Ranking nanobody variants against the kinase YbdM

The target was the probable serine/threonine-protein kinase YbdM from Bacillaceae.

Target sequence: MALKLLKKLLFDRPLKNGVILNHQYKIEECLGMGGYGLVYLCTDILAQTPYVLKQLRPTKAKKEKEKVRFQQEIKLLKNIHHPQIPGFIDEFIIDGQAYYVMQFIEGENIEELLFFRKQPFTELMALQLISQLLEIIEYLHDRLIFHSDIRTPNIIINDGRLCLIDFGLAKQLTPEEMEEIKVRKQDDFFDLGETLLFLLYSQYKGKKKKNGTWLEELTLTKEVTLLLKRLLGIEEEYQHTASIREDLNRAIQSVT

Starting nanobody, numbered sequentially along the chain: EVQLVESGGGLVQPGRSLTLSCAASGFDLEHYRTGWYRQAPGKQRELVAAIRGSRTEYADSVKGRFTISRDNAKNSIYLQMNSLRPEDTALYYCALNRLGSGDWYNEDYLYWGQGTQVTVSS

Modelled complex:
Amino acid sequence: MALKLLKKLLFDRPLKNGVILNHQYKIEECLGMGGYGLVYLCTDILAQTPYVLKQLRPTKAKKEKEKVRFQQEIKLLKNIHHPQIPGFIDEFIIDGQAYYVMQFIEGENIEELLFFRKQPFTELMALQLISQLLEIIEYLHDRLIFHSDIRTPNIIINDGRLCLIDFGLAKQLTPEEMEEIKVRKQDDFFDLGETLLFLLYSQYKGKKKKNGTWLEELTLTKEVTLLLKRLLGIEEEYQHTASIREDLNRAIQSVT
Amino acid sequence: EVQLVESGGGLVQPGRSLTLSCAASGFDLEHYRTGWYRQAPGKQRELVAAIRGSRTEYADSVKGRFTISRDNAKNSIYLQMNSLRPEDTALYYCALNRLGSGDWYNEDYLYWGQGTQVTVSS
């Protein structure tokens, strides 16, 4: 762990604050480094508007496979039009390095809200947030787009509004890819269930036992329990988002 | 009794294969994320492979050579290790992490067995 992180910091150094890219985007702060990208908060100095700028890591930019993957992410983002997904703004290449710019989403991710702000979620709030996330998944799956990385750092909340970010592992399939479609659907459904579990645990006061289960520790209605078991593949898996929506609506009613 | 028991380790020559098994009792593995970690002498413990839903993940050093699988009916996970190299020599641990615990690989939530030794030597 430590050696790989140290090598990343030595060879994929972030841009300095204040650097202006493409005569327009002033770097304000590095927000993080992922497996193949660096992410920054920037200001469009012409529009006086904050945006997020993503850079393909310099060490990855030398590899044709990684350049193709980065361009596929850009192409995918250009075709997504949903109010709860950051909009694509711009792309450019400087000195052989690829960048793209997207809408900045104000707010905090679920991990930040729980662990830094100590802001737990009620059962109803958790289910309502999952309803918004499911709507995004419905939109994506209708277009054969699969996010493949739905997790709490990639989910931003602002005034009760949920946004899904980071399409770095997302893939759009063709209808002929039937088996991969099935697998990627189940992966996004599993992630939805994991997210719901994470939110439901936010108010849990006991100590989580390493050998314990959510079935033993959480007190849930039968409707919420069934929803979780099917999302997580413990019972008959969902085949389509419509069936998830039906069970989610019943689960919401069961706690209201 | 809750137990997580690794087996299948041993001494093998470079280029050969081994299959590691991890049998769980007192745990229902379908309620957990599962994987394999290893610790070589003088090194920190590292993730080798993990299963999350239908998705598998591998350390860069083992991609293409190792395959993780899970059999819910037998309540077991497996690691097929092909083309073994001396640098694969380590104590291998089966590990699990509770669903809904946050990060997949948060060691604070890991439960693991006693390990099985793999030694790759001429």

Nothing was measured in a lab: a model predicted the structures, and its rating of each interface decided the outcome.

1. The first candidate combined E30I in CDR1 with Y111H in CDR3, and it came out ahead of the starting design in the prediction. Binder Glu30 had only grazed target Ile234, whereas Ile30 packed against it, a natural pairing of two hydrophobic side chains. His111 did not keep the contact that Tyr111 had made with target Lys210, and binder Phe27 lost its contact with target Asn211. The new hydrophobic packing plausibly outweighed these losses, although the two mutations were not tested separately. Both were carried forward, and this candidate became the current lead.

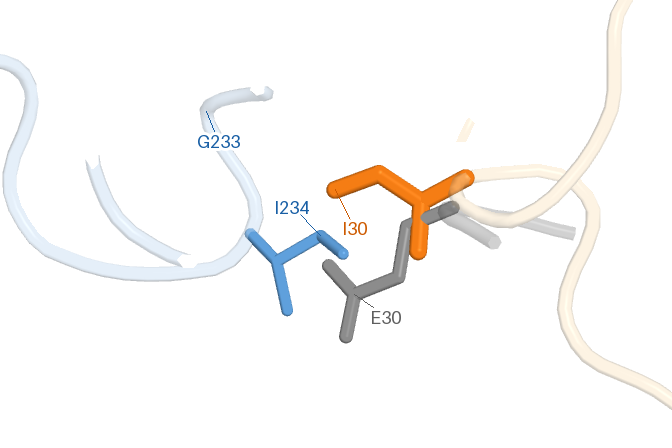
E30I is shown near target Gly233 and Ile234, with the old side chain in gray, the new one in orange and the target residues in blue. These views use one predicted model apiece and draw its polar contacts as dashes; the description keeps to bonds found in a majority of the models.

2. R98P, alone in CDR3, left predicted affinity about where it was. Binder Arg98 had formed a salt bridge with target Glu217, hydrogen-bonded to target Tyr201 and the Lys209 backbone, and rested against target Lys210. Proline gave up the polar bonds and simply lay against target Lys208 and Lys210. Contact between its ring and the lysines' hydrocarbon stems may have made up the difference, or the arginine's bonds may have been worth little in competition with water. The current lead kept Arg98.

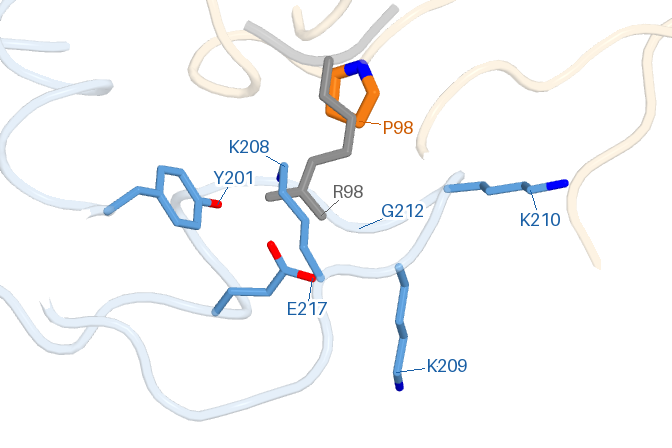
R98P is shown with target Tyr201, Lys208, Lys209, Lys210 and Glu217.

3. Three CDR3 mutations, L99K, D103S and Y109D, were together predicted to impair binding severely. In the current lead, Leu99 sat against target Phe190, Glu194 and Leu232, and binder Tyr109 both packed against and hydrogen-bonded to target Lys208. The candidate could not be placed reliably, so its contacts were unknown. Putting a charge beside two hydrophobic residues and removing an aromatic ring were both plausible costs. Any relief from taking binder Asp103 away from the like charge of target Glu111 was not enough, and the mutations were dropped.

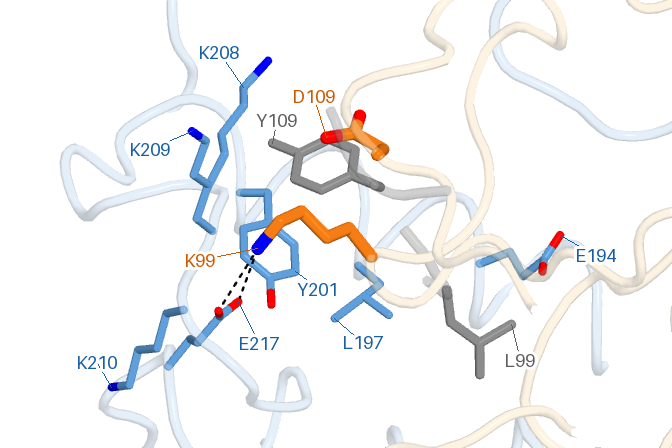
L99K and Y109D are shown with target residues including Glu194, Leu197, Tyr201 and Lys208.

4. With S54G in CDR2 and L99F and G100A in CDR3, predicted affinity was much lower than for the current lead. No dependable model of the complex emerged. Glycine lacked the hydroxyl of binder Ser54, a residue that had hydrogen-bonded to target Asp187. Phenylalanine kept position 99 hydrophobic but made it bulkier, and alanine added a methyl group where the binder's Gly100 backbone had bonded to target Glu194. A lost bond, crowding or both could have been responsible, and none of the three was kept.

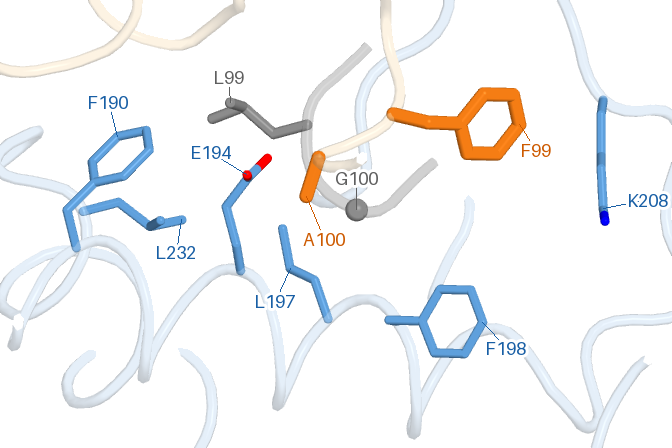
L99F and G100A are overlaid on the current lead's pose, near target Phe190, Glu194, Leu197 and Leu232.

5. The candidate carrying R98K, G100A and D108I, all in CDR3, was far inferior by the score. Binder Lys98 hydrogen-bonded to the backbones of target Lys209 and Gly212 but lacked the arginine's links to target Tyr201 and Glu217. Binder Ala100 pressed against target Glu194 without the backbone hydrogen bond that glycine had made, while binder Ile108 met target Lys208. The whole nanobody shifted. Its His31 reached target Gly233 and its Leu99 reached target Tyr201, but CDR1 lost the binder-to-target contacts from Ile30 to Ile234, His31 to Thr213 and Tyr32 to the Asn211 backbone. Changes in one loop had apparently unseated another, and the current lead stayed as it was.

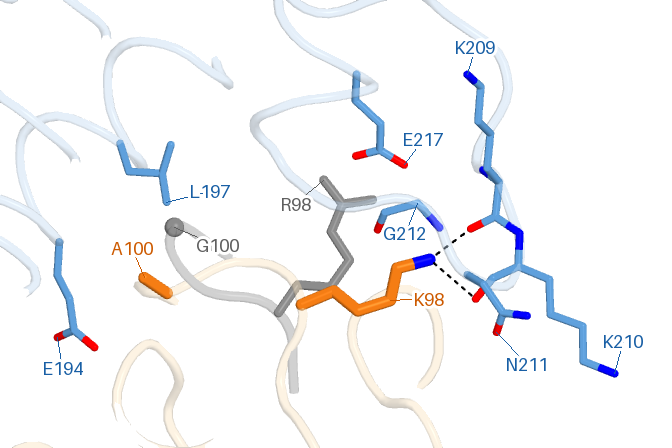
R98K and G100A are shown with target Glu194, Lys209, Gly212 and Glu217 among their neighbors.

6. A single CDR1 mutation, R33H, was predicted to improve binding. Binder Arg33 had packed against target Glu194 and formed a salt bridge with it. His33 still touched the glutamate, now with a hydrogen bond, and also packed against target Phe190. Elsewhere, binder Phe27 regained target Asn211, while binder Leu99 lost target Phe190. A compact ring that was both polar and aromatic seemed to suit this site, where an acid lay beside a phenylalanine, better than a long charged chain. His33 became part of the current lead.

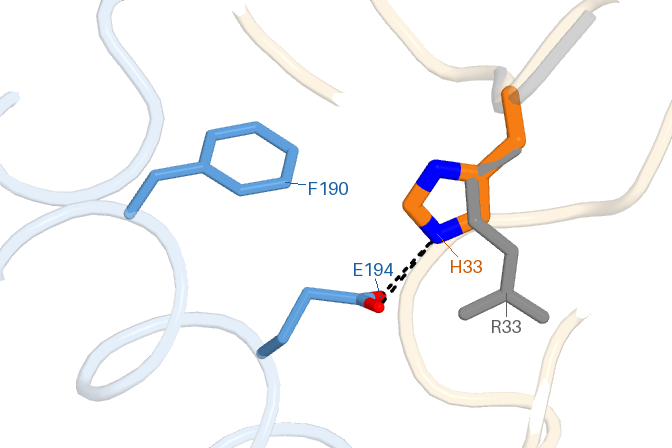
R33H is shown beside target Phe190 and Glu194.

7. Next came R98P, N106D and H111Y in CDR3, and predicted affinity was higher. Binder Pro98 traded the arginine's contacts, including its salt bridge to target Glu217, for packing along target Lys210, Asn211 and Gly212. The restored binder Tyr111 covered target Lys210 and Asn211, where histidine had by then touched only the lysine. Position 106 made no lasting contact before or after. Binder Leu99 exchanged its contact with target Glu194 for one with Phe190, and binder Tyr32 lost its bond to the target Gly212 backbone. Because R98P alone had been neutral in an earlier background, the gain may have come from its companions or from the combination. All three passed into the current lead.

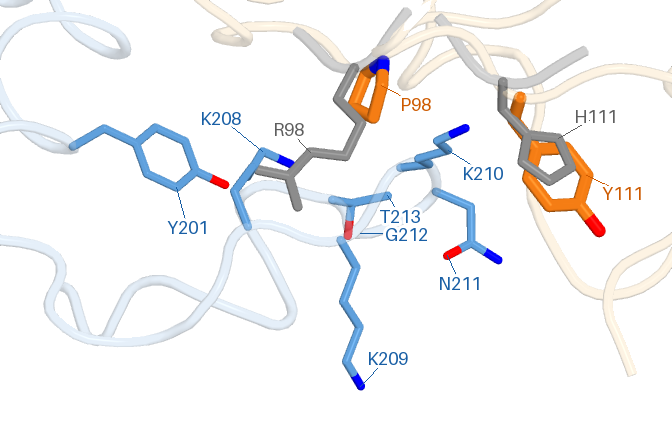
R98P and H111Y are shown with target Tyr201 and the loop from Lys208 to Thr213.

8. I30Q and H33P in CDR1, joined by S101G in CDR3, came out far behind in the prediction. The model found no convincing placement, leaving only the old contacts as clues. Glutamine put a polar group where binder Ile30 had met target Ile234, and a proline side chain could not reproduce the hydrogen bond from binder His33 to target Glu194. Proline might also have distorted CDR1. Binder Ser101 had only brushed target Phe198 and Lys208, though glycine could have loosened its loop. The candidate was set aside.

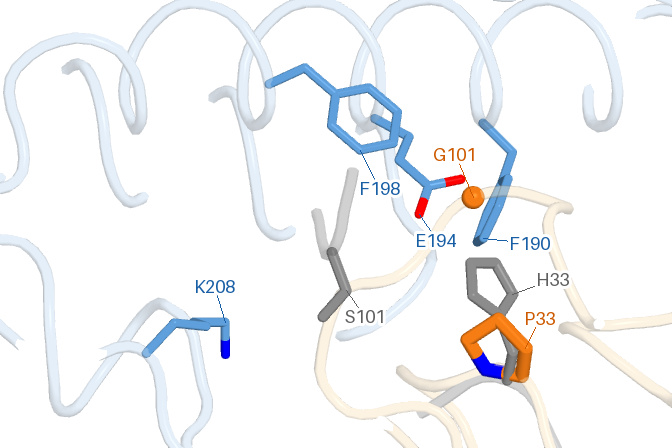
S101G and H33P are overlaid on the current lead's pose, with target Phe190, Glu194, Phe198 and Lys208.

9. Predicted affinity fell sharply with R52W and G53L in CDR2 plus S101V in CDR3. Tryptophan could not replace the salt bridge between binder Arg52 and target Asp191, and leucine added bulk where binder Gly53 had lightly touched target Phe190. All three mutations increased hydrophobicity, which probably offered little along the acidic part of this helix. The resulting complex was too uncertain to show which change mattered most, and the current lead was retained.

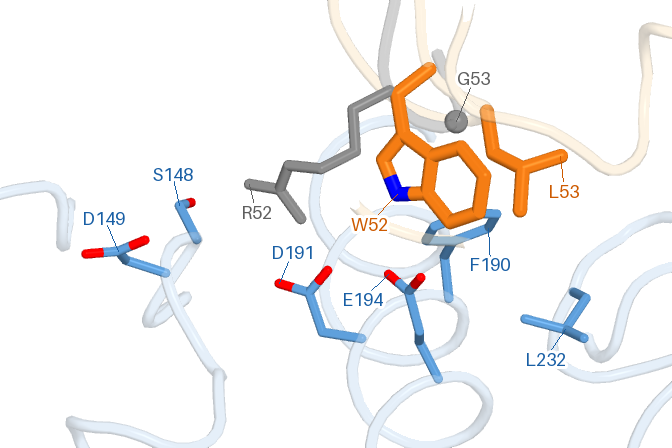
R52W and G53L are laid onto the current lead's pose, near target Asp149, Phe190, Asp191 and Glu194.

10. On its own, P98Y in CDR3 was predicted to impair binding greatly. Binder Pro98 had fitted against target Lys210, Asn211 and Gly212, and with tyrosine there the nanobody had no trustworthy position. Size alone was an unlikely explanation, since the long arginine had earlier done about as well as proline. More probably, a broad, rigid aromatic ring could neither tuck in like proline nor bend like arginine. Pro98 stayed.

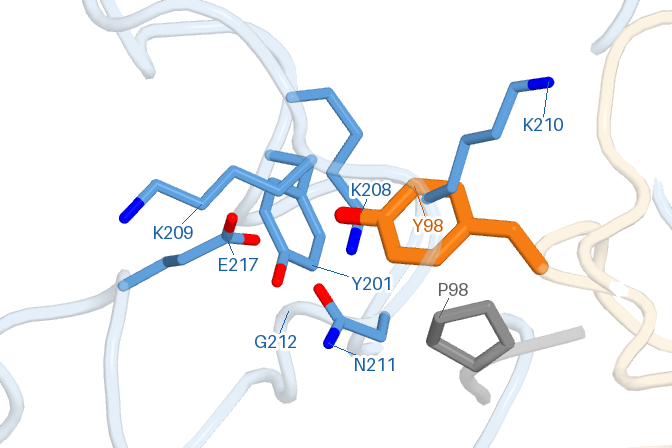
P98Y is overlaid on the current lead's pose, with target Tyr201, Lys208 through Gly212, and Glu217.

11. The combination of R55Y in CDR2 with D103T and Y105M in CDR3 was inferior by the score. Binder Arg55 had formed salt bridges with both target Asp187 and Asp191. Tyr55 kept a hydrogen bond to the target Ser148 backbone, packed against both aspartates and hydrogen-bonded to Asp191, while binder Arg52 gained contact with target Phe190. Binder positions 103 and 105 had little or no contact in either design. The likeliest cost was therefore the loss of a positive charge between two acids, although R55Y was not isolated. The current lead was unchanged.

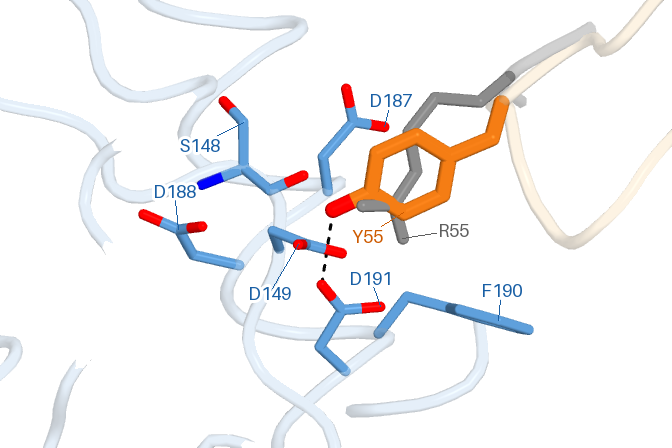
R55Y is shown with target Ser148, Asp187, Phe190 and Asp191 among the surrounding residues.

12. G100V, the only mutation in this candidate, put it far behind the current lead in the prediction. Binder Gly100 in CDR3 had hydrogen-bonded through its backbone to target Glu194, and the valine variant could not be positioned with confidence. Having no side chain, glycine probably let the loop approach the helix closely or adopt a shape difficult for other residues. That reading also fitted the two earlier candidates containing Ala100, but here the effect belonged to this position alone. Glycine was kept.

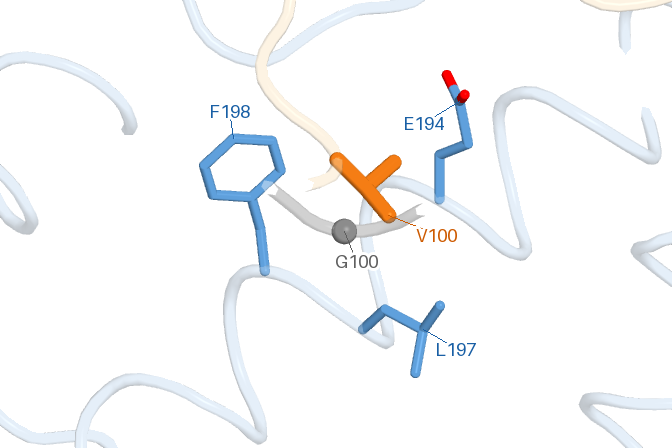
G100V is shown beside target Glu194, Leu197 and Phe198.

13. Y32D in CDR1, with G102Q and Y105I in CDR3, gave a much lower predicted affinity. Binder Tyr32 had lain against target Asn211 and Thr213 and hydrogen-bonded to the Asn211 backbone, a role that a short, charged aspartate was unlikely to fill. Binder Gly102 had been just within reach of target Phe115 and Phe198, so glutamine might have crowded them, while binder Tyr105 had made no stable contact. Without a reliable structure these explanations remained tentative, and the mutations were discarded.

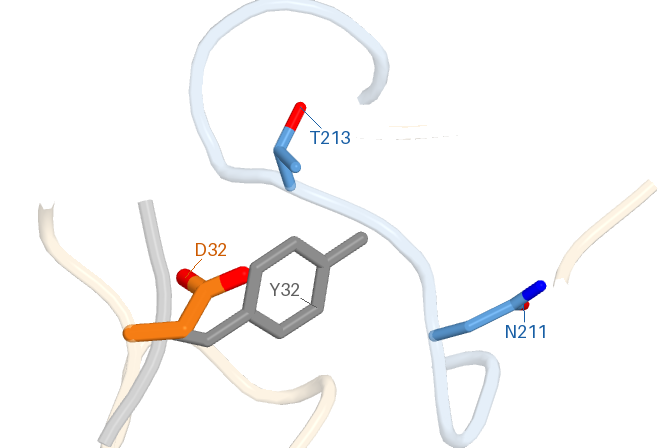
Y32D is laid onto the current lead's pose, next to target Asn211 and Thr213.

14. Two CDR3 mutations, D108M and Y111G, were predicted to impair binding. Binder Asp108 had made a backbone hydrogen bond to target Lys210, and binder Tyr111 had rested on target Lys210 and Asn211. Neither replacement held a steady contact. Binder Trp112 picked up packing against target Asn211, apparently too little to compensate. The result suggested that the hold on this target loop mattered, without separating the two positions, and neither mutation was carried forward.

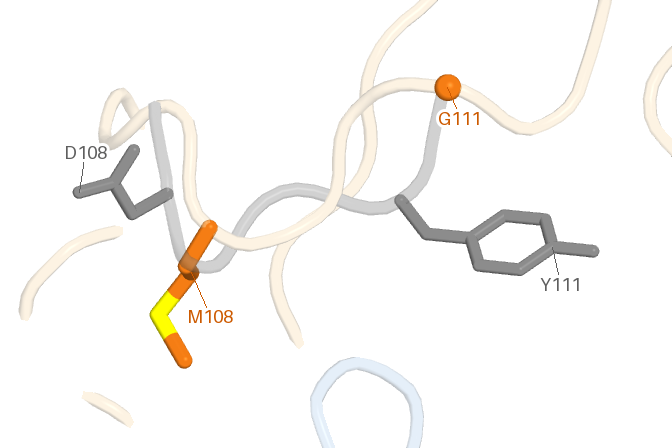
Y111G and D108M are shown with the earlier binder laid onto the candidate's pose and no target residues drawn.

15. A candidate with Y32S in CDR1, G53W in CDR2 and G100F in CDR3 was far inferior by the score. It yielded no credible binding arrangement. Serine removed the ring that had lain against target Asn211 and Thr213, while large aromatic groups replaced the binder glycines near target Phe190 and Glu194. Given the result for G100V, Phe100 might have been enough to cause the drop, but its share could not be separated. The current lead stood.

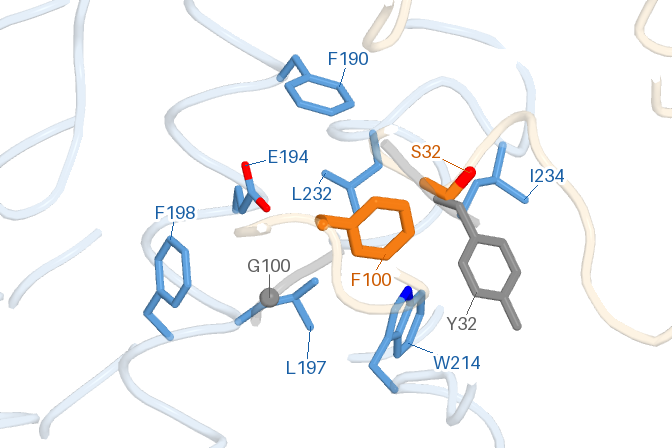
G100F and Y32S are overlaid on the current lead's pose, with target residues including Phe190, Glu194, Phe198, Trp214 and Ile234.

The best design overall was candidate 7, which came out far ahead of the start in the prediction and had a confidently modelled interface. It carried E30I, R33H, R98P and N106D, with position 111 returned to its original tyrosine.

Final sequence: EVQLVESGGGLVQPGRSLTLSCAASGFDLIHYHTGWYRQAPGKQRELVAAIRGSRTEYADSVKGRFTISRDNAKNSIYLQMNSLRPEDTALYYCALNPLGSGDWYDEDYLYWGQGTQVTVSS

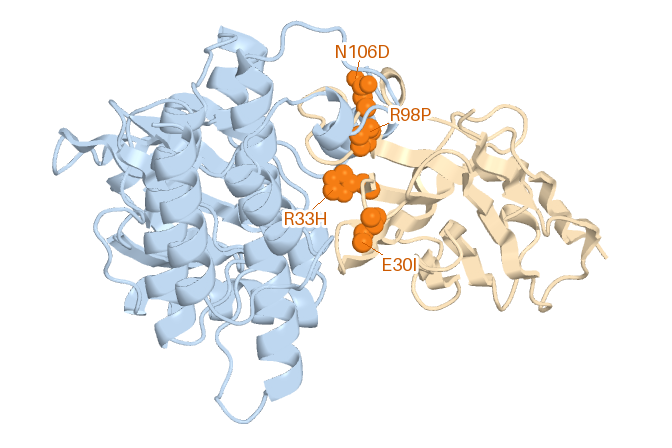
The whole final complex is shown with the target in pale blue, the binder in pale orange and the side chains that differ from the start as orange spheres.

Against the target's acidic helix, the predictions favored positive charge and hydrogen bonding from CDR2: binder Arg52 and Arg55 for salt bridges and Ser54 for a hydrogen bond, together engaging target Asp187 and Asp191. Further along, where target Phe190 lay beside Glu194, they preferred histidine to arginine at binder position 33. The best design also kept an aliphatic Leu99 against target Phe190 and Leu232, and a glycine at position 100, whose backbone reached target Glu194.

Along the target loop from Lys210 to Thr213, the predictions favored close packing by binder His31, Tyr32, Pro98 and Tyr111, supported by hydrogen bonds from Tyr32 and the Asp108 backbone. Nearby, a hydrophobic binder Ile30 suited target Ile234. Binder Asp106 had no contact that explained a benefit.

The firmest lessons came from single mutations, which favored His33 and strongly disfavored tyrosine at position 98 and valine at position 100. With less certainty, the combined mutations argued against removing the CDR2 arginines, placing a charge or a larger ring at position 99, enlarging the glycines that faced the target, or replacing binder Tyr32 and Tyr111 with small residues.